The binder, a nanobody, covered a surface of the EthD domain-containing protein from Neoarthrinium moseri where helices and a short loop lay against a set of strands. Nonpolar and aromatic side chains lined one part of this surface, while polar and charged groups bordered it.

Target sequence: MAATLCVAYPPGSDIDLDYYLEKHIPWSLELWEGDGSDGRKGSIIDWKVYTAAATSGDEDDNNGPSYELLFTCTWASREAMEAAQSAVTPKQHKEAWEDVANYSKKSPVVWIMEQKASS

Starting nanobody: QVQLVETGGGLVQAGGSLRLSCATSGFIFNNNFLGWYRQAPGKERELVASINGRGDTDYADSVKGRFTISRDNAKNTISLEMNSLKPDDTAVYYCNILLWFGFTLGNWGQGTQVTVSS

In silico complex, binder last:
């Protein structure tokens, strides 16, 4: 069953999208897939970055979007996702966390979702 | 269902030692990045030690050199050896899976109380 890691940044994060797409994301993917020596290469099905679209309701703070940016990364199974995350060293994990300050003013939230249907 | 059971807490004098244990089930232990967390009254829960599936570790600065995390893959357990305990280490200690950026699964065990008296 496919599993998705979700990383979302709240409004006011003011994401530096160029840095995020060109530096942080490629680095995170490399950590998760490794160099190919342990068979993790190709375990990610896809990943996506979404930014909040302007809508007629977002002029009011109470009706604005819940997140400025959403990142998703999907593995073929929960086991593949867990293996990829567990291969990252604690030092690498901490460095990736510290890198957030280079592109975001606020900390993200993170959760896991399971895909139940698709087309 | 993920289950996490913490044991080994107690009352100890400053300078003393304790060894905590966490029994886990409901996930593939060897594939998971795990951490020990603590929460003192009126404070947020904080990560104090972590260990990945390969045995690599890290520690919060406040406990570095005094605490040692380890894992036993055969028993699906992690442990926290705590030496040179200080009153500031008084907290309920929890274990959980470490997701990206220090986030965890939403369910926690009961935790184990550590109390360090001066």
């Amino acid at each position: 069953m496919a599993a998705t890691l979700c990383v979302a940044y709240p409004p006011g994060s003011d994401i530096d999208l160029d840095y995020y797409l060109e530096k942080h994301i490629p680095w995170s993917l490399e950590l998760w897939e490794g160099d190919g020596s342990d068979g993790r290469k190709g375990s990610i099905i896809d990943w996506k970055v979404y930014t909040a679209a302007a809508t007629s309701g977002d002029e009011d703070d109470n009706n604005g979007p819940s997140y400025e940016l959403l990142f998703t990364c999907t593995w073929a199974s929960r086991e593949a996702m867990e293996a990829a995350q567990s291969a990252v060293t604690p030092k690498q994990h901490k460095e990736a966390w510290e890198d957030v300050a280079n592109y975001s003013k606020k900390s993200p939230v993170v959760w896991i979702m399971e895909q139940k249907a698709s087309s | 269902q993920v289950q996490l059971v913490e044991t080994g807490g107690g009352l100890v004098q400053a300078g003393g030692s304790l060894r905590l244990s966490c029994a886990t089930s409901g996930f593939i232990f060897n594939n998971n990045f795990l951490g020990w967390y603590r929460q003192a009254p009126g404070k947020e829960r904080e990560l104090v030690a972590s260990i990945n599936g390969r045995g690599d570790t890290d520690y919060a600065d406040s406990v570095k050199g005094r605490f040692t995390i380890s894992r036993d893959n055969a028993k699906n357990t992690i442990s926290l050896e705590m030496n040179s305990l200080k009153p500031d280490d008084t907290a309920v200690y929890y274990c959980n899976i470490l997701l990206w950026f220090g986030f965890t699964l939403g369910n926690w065990g009961q935790g184990t109380q550590v109390t360090v008296s001066s």

All structures and binding outcomes here were computed rather than measured. Residues are numbered sequentially along each chain, not by an antibody scheme. Each mutant carried one or more swaps in the nanobody and was compared with the baseline, the best design up to that point.

## Mutant 1: D58Q

The bottom line on D58Q was poorer predicted binding. Asp58, in the binder's CDR2, had rested against target Pro90. Glutamine added length and removed a negative charge that may have suited the nearby target lysines, but the mutant could not be placed reliably enough to tell.

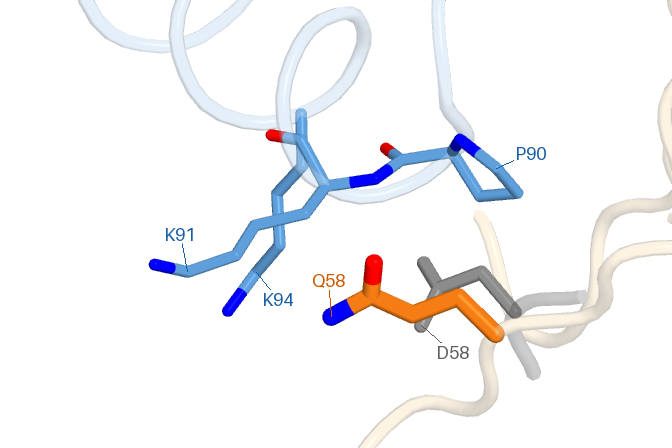
D58Q beside target Pro90, Lys91 and Lys94, with the old side chain gray, the new one orange and target residues blue. Only one of the repeated predictions is pictured each time, with dashes for its possible hydrogen bonds; the text follows the consensus of the predictions, so the two can differ.

## Mutant 2: G53S and G102V

The G53S, G102V mutant was classed as reducing predicted affinity. In the binder, Gly53 of CDR2 had made a backbone hydrogen bond to target Ser86, and Gly102 of CDR3 had grazed target His93 and Trp97. Either new side chain could have constrained its loop, but the resulting pose was uncertain.

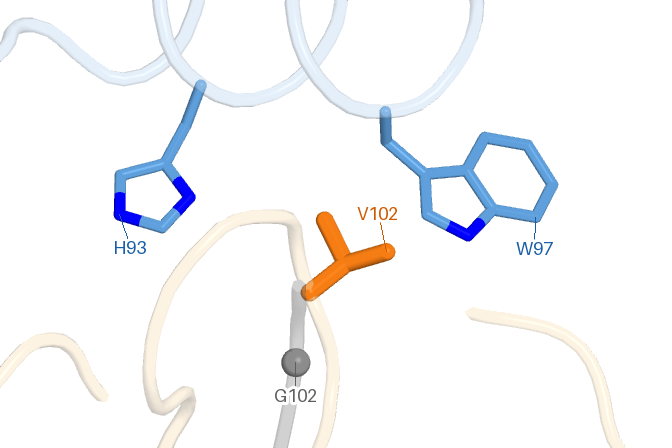
G102V near target His93 and Trp97.

## Mutant 3: F33Q

When F33Q was introduced, predicted binding declined. The binder's Phe33, in CDR1, had packed against the rings of target Pro90 and His93. No dependable pose emerged, though a flexible, polar amide was probably a poor substitute for that flat nonpolar face.

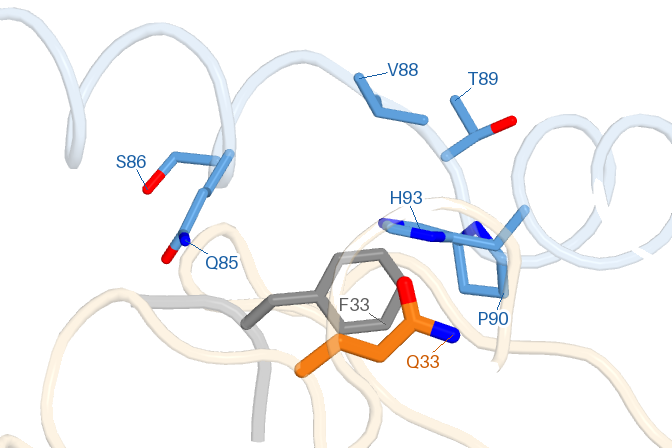
F33Q near target Val88, Pro90 and His93.

## Mutant 4: W100S

W100S came down to poorer predicted binding. The binder's Trp100 had reached from CDR3 to target Leu5, Trp32, Val88, His93 and Ala96. Serine presumably left this largely hydrophobic pocket unfilled, and the complex was no longer modelled with confidence.

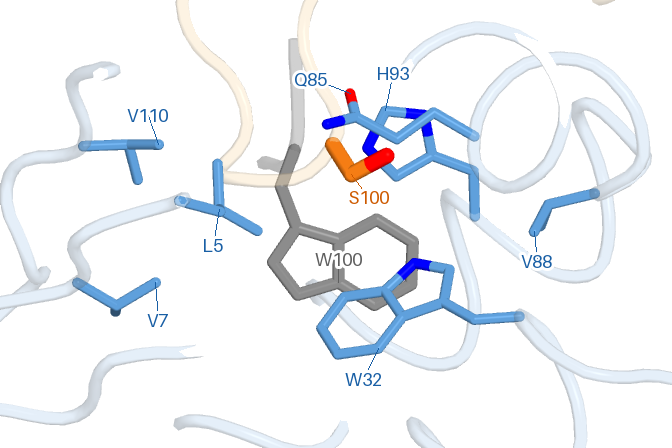
W100S, laid onto the earlier design's pose, among target Leu5, Trp32, Val88 and His93.

## Mutant 5: N52L and F103A

N52L with F103A ranked as strongly affinity-reducing in the prediction. The binder's Asn52 had hydrogen-bonded to the backbone of target Ser86 and Val88, which a leucine side chain cannot do. Its Phe103 had covered target Pro108, Val109 and Val110. With both swapped and the pose unresolved, their effects could not be separated.

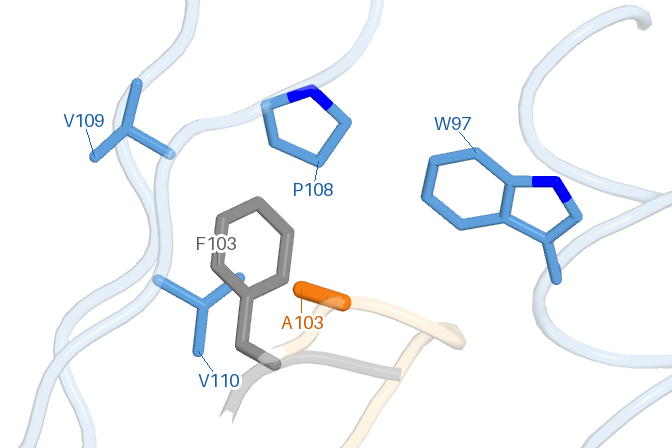
F103A beside target Pro108, Val109 and Val110.

## Mutant 6: F101D

With F101D in place, predicted binding improved, and this mutant became the baseline. The binder's Phe101 had made broad contact in CDR3, including target Val7, His24, Trp97 and Val100. Aspartate kept His24 and Val100 and hydrogen-bonded to the histidine, while binder Trp100 gained contact with target Ser28. The phenyl ring may have been too bulky for its neighbors to settle well.

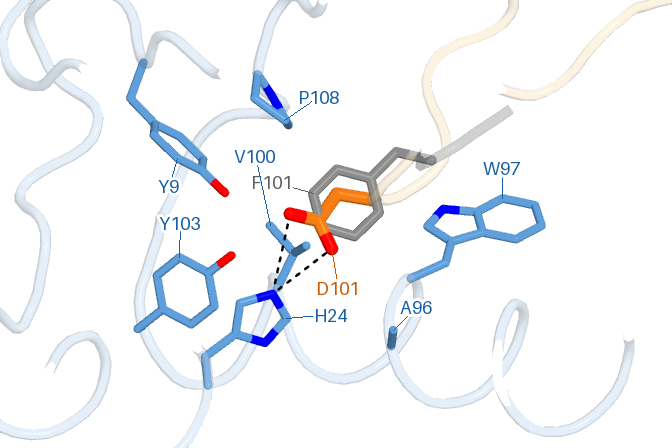
F101D near target His24, Trp97 and Val100.

## Mutant 7: D101L and F103A

The verdict on D101L with F103A was improved predicted binding, and both swaps were kept. The binder's Leu101 gave up the bond to target His24 but packed against Ala96, Val100 and Pro108, plausibly a better match for nonpolar surroundings. The backbones of binder Leu101 and Gly102 bonded to target His93, and the small Ala103 still reached target Val110. Neither swap could be credited alone.

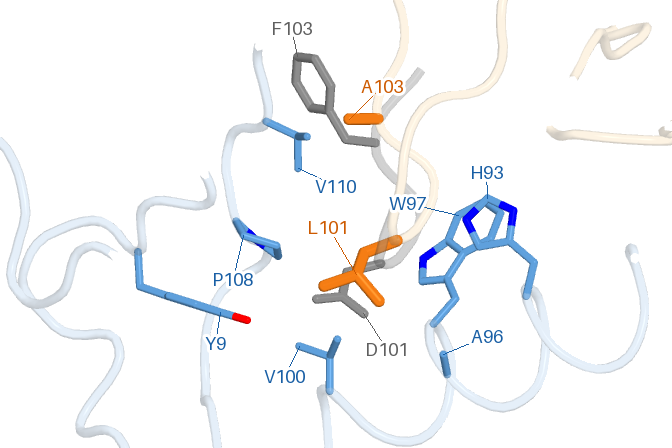
D101L and F103A near target Ala96, Val100, Pro108 and Val110.

## Mutant 8: I28A, F33L and L101F

The I28A, F33L, L101F mutant was classed as sharply reducing predicted affinity. Binder position 28 remained marginal, and Leu33 lost target Val88 and Thr89. The restored Phe101 reached target Val7 and His24, but the backbone bonds from binder positions 101 and 102 to target His93 disappeared. The larger ring may have displaced CDR3.

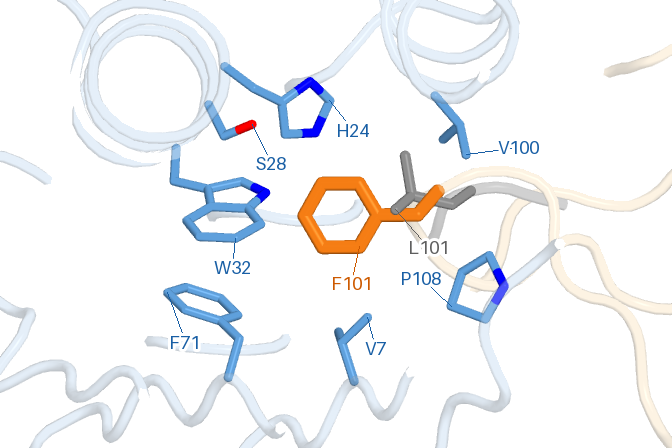
L101F near target Val7, His24, Val100 and Pro108.

## Mutant 9: F33H, L99G and G102A

When F33H, L99G and G102A entered the baseline, predicted binding fell steeply. The binder's His33 bonded to the backbone of target Gln85 and Val88 but left Pro90. Gly99 lost the leucine's contact with target Val110, and binder positions 101 and 102 lost their backbone bonds to target His93. The new polar contacts apparently did not cover these losses.

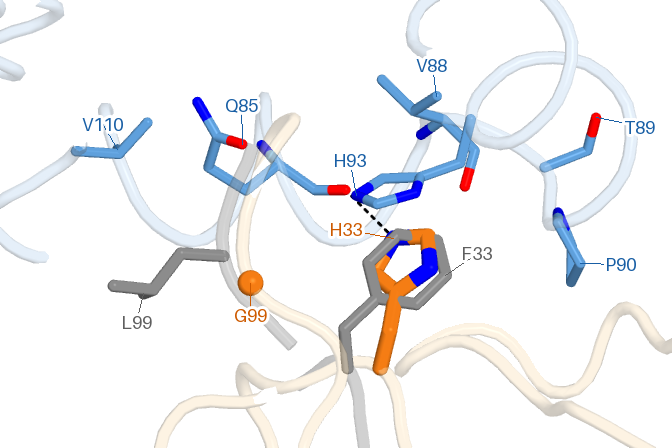
F33H and L99G near target Gln85, Val88, His93 and Val110.

## Mutant 10: F33L and D58W

The net result of F33L with D58W was essentially unchanged predicted binding, and the baseline stood. The binder's Leu33 kept target Pro90 and His93 but lost Val88 and Thr89, while Trp58 spread from target Pro90 onto Lys91 and Lys94. A gain may have offset a loss, or both swaps may have mattered little.

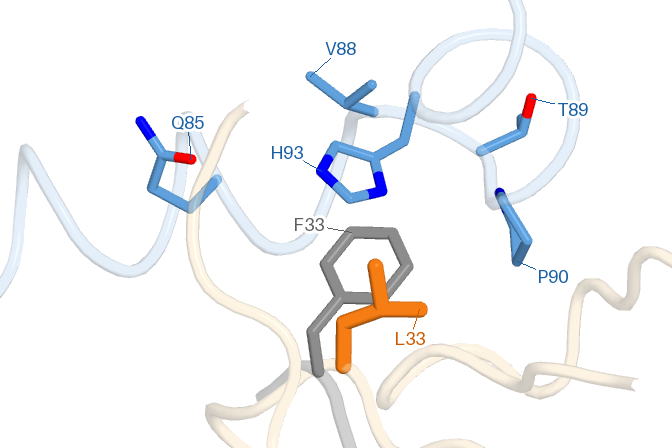
F33L near target Val88, Thr89, Pro90 and His93.

## Mutant 11: N32T and N52R

N32T with N52R ranked as strongly affinity-reducing in the prediction. The binder's Asn32 had only brushed target Glu82, whereas Asn52 had bonded to the backbone of target Ser86 and Val88. A long arginine may have been unable to reproduce that close fit, although no reliable pose was available to confirm it.

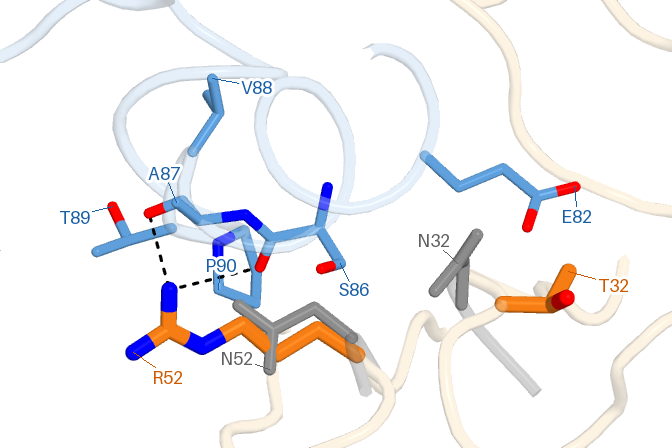
N52R and N32T near target Glu82, Ser86 and Val88.

## Mutant 12: I28N, N52L and D56W

On introducing I28N, N52L and D56W, predicted binding declined sharply. The binder's Asn28 made no lasting contact, and Trp56 met target Pro90 as the aspartate had. Leu52 also lay on Pro90, without the asparagine's hydrogen bonds. Their loss was a plausible cause, though binder Gly102 also lost its bond to target His93.

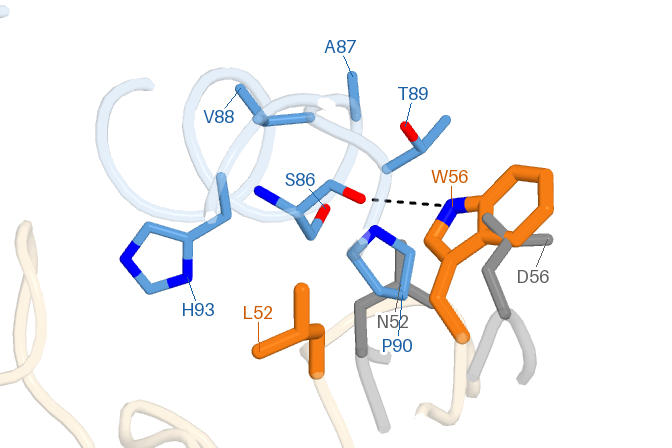
N52L and D56W near target Ser86, Val88 and Pro90.

## Mutant 13: R54E

The bottom line on R54E was predicted binding left about the same, so the swap was not kept. The binder's Arg54 had packed against target Ala87 and bonded to its backbone. Glutamate hardly reached the target, but binder Gly53 gained a backbone bond to target Ser86, perhaps compensating.

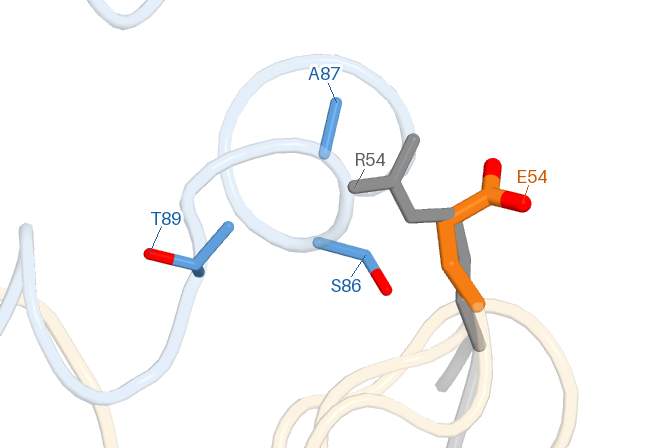
R54E near target Ser86 and Ala87.

## Mutant 14: D58R

D58R was classed as greatly reducing predicted affinity. The binder's Arg58 kept the contact with target Pro90 but brought its positive charge close to target Lys94. Repulsion was the likely cost, consistent with the milder decline for neutral glutamine and the apparent tolerance of tryptophan.

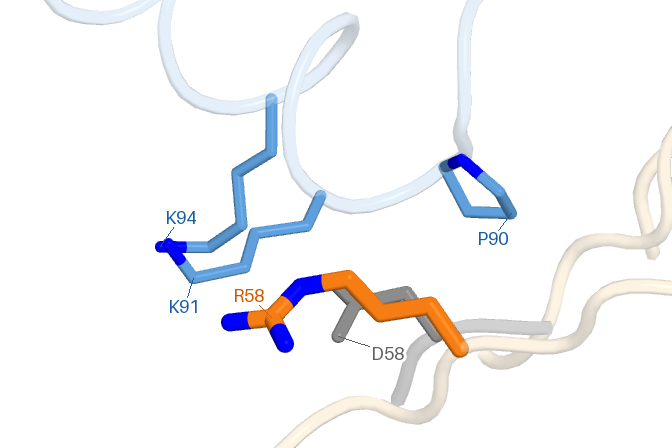
D58R beside target Pro90, Lys91 and Lys94.

## Mutant 15: N32R, F33L and L101F

When N32R, F33L and L101F were combined, predicted binding dropped markedly. No trustworthy pose showed what replaced the binder's light touch on target Glu82, its ring against Pro90 or its leucine against Val100. F33L and L101F had also appeared together in mutant 8, which cast suspicion on that pair without proving the case.

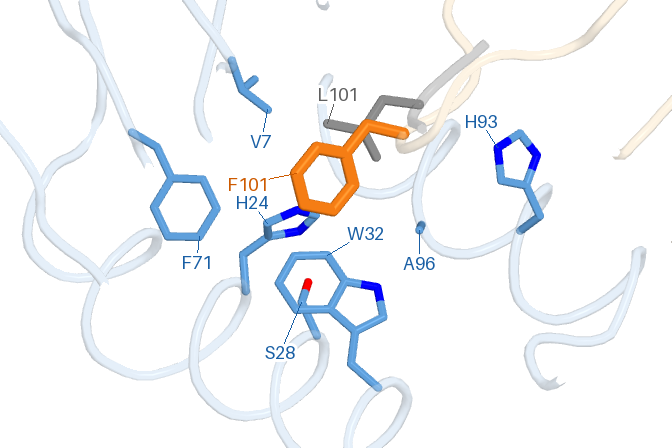
L101F near target Val7, His24 and Trp32.

## Mutant 16: N30Y, N32R and G102M

N30Y, N32R and G102M together came out with improved predicted binding, and all were carried forward. The binder's Arg32 formed a salt bridge with target Glu82 and a backbone bond to Ser86, despite lying near target Arg78. Met102 traded the glycine's backbone bond for packing against target His93, Lys94 and Trp97. Position 30 stayed out of steady contact. The charge pair and added packing were both plausible contributors, but neither was isolated.

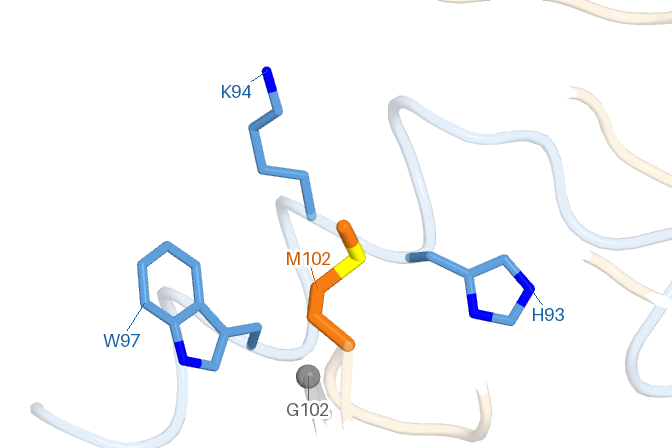
G102M beside target His93, Lys94 and Trp97.

## Mutant 17: F33L, I51S and G53Y

The F33L, I51S, G53Y mutant ranked as affinity-reducing in the prediction. The binder's Leu33 retained target Pro90 and His93, and position 51 remained peripheral. Tyr53 lost the glycine's backbone-to-backbone bond with target Ser86, suggesting that a side chain hindered this close approach.

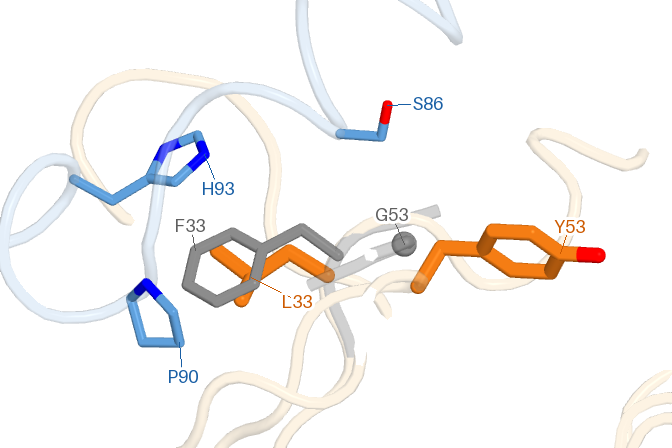
F33L and G53Y near target Ser86, Pro90 and His93.

## Mutant 18: F29W, R54A and D56Y

With F29W, R54A and D56Y introduced, predicted binding fell steeply. Binder position 29 shifted from target Glu82 to Arg78 and Met81, and position 56 from target Thr89 to Pro90. Ala54 lost the salt bridge that arginine made to target Asp38 in this baseline. Since R54E had earlier been tolerated, the bulky aromatics may have been at least as responsible.

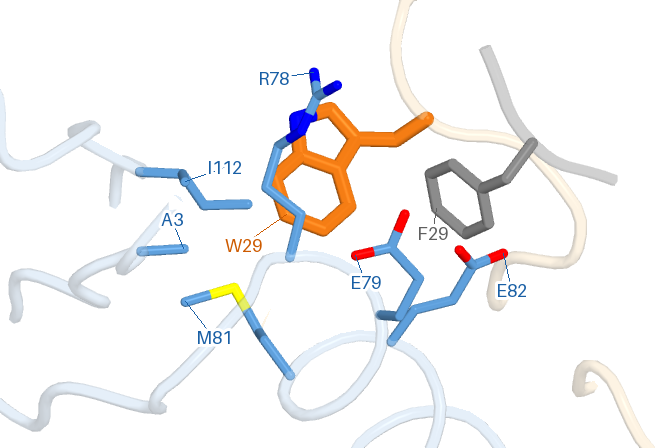
F29W, with the old binder laid onto the new pose, near target Arg78, Met81 and Glu82.

## Mutant 19: N52S

The verdict on N52S was poorer predicted binding. The binder's Ser52 still touched target Pro90 but made neither hydrogen bond to the backbone of target Ser86 and Val88. Serine was probably too short, and this lone swap gave the clearest evidence for the value of asparagine.

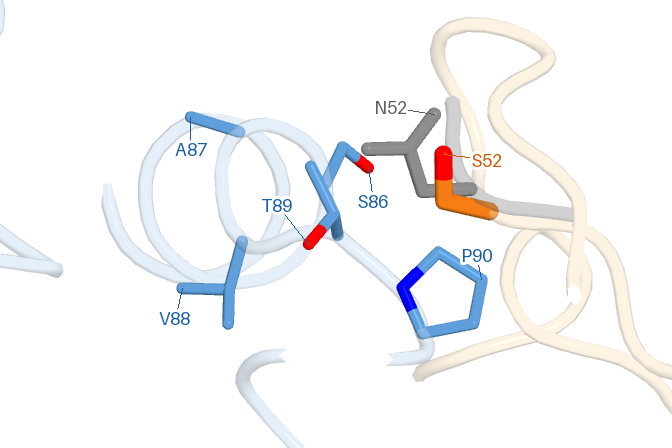
N52S near target Ser86, Val88 and Pro90.

## What the target favored

Mutant 16 was the best design overall, with a confidently modelled interface and far better predicted binding than the start. It had accumulated N30Y, N32R, F101L, G102M and F103A.

Final nanobody: QVQLVETGGGLVQAGGSLRLSCATSGFIFYNRFLGWYRQAPGKERELVASINGRGDTDYADSVKGRFTISRDNAKNTISLEMNSLKPDDTAVYYCNILLWLMATLGNWGQGTQVTVSS

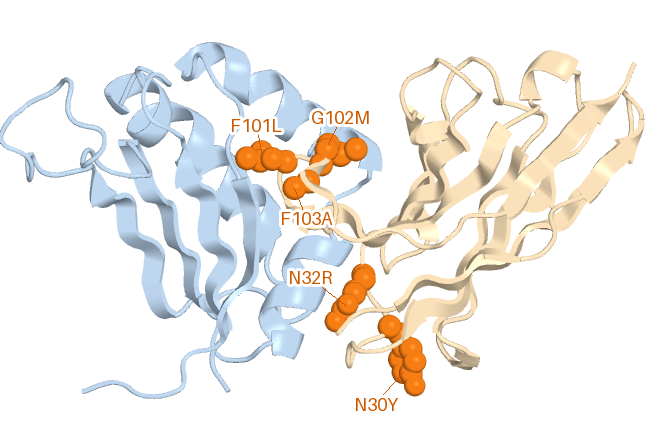
The final complex, with the target pale blue, the binder pale orange and side chains that differ from the start as orange spheres.

In the binder's CDR3, the predictions favored Trp100 in the pocket bounded by target Leu5, Trp32 and Val88, with a medium-sized Leu101 against target Ala96 and Val100. The best combination also laid Met102 along target Trp97 and needed only alanine at 103.

In CDR1 and CDR2, they favored binder Asn52 and Gly53 for hydrogen bonds to the target backbone around Ser86, and a nonpolar residue at 33, with phenylalanine the best supported, against target Pro90 and His93. Binder Arg32 suited target Glu82, although its benefit was seen only alongside other swaps.

The predictions argued against shrinking binder Trp100, replacing Asn52 or Gly53, restoring phenylalanine at 101, and placing a polar side chain at 33 or a positive charge at 58 beside target Lys94.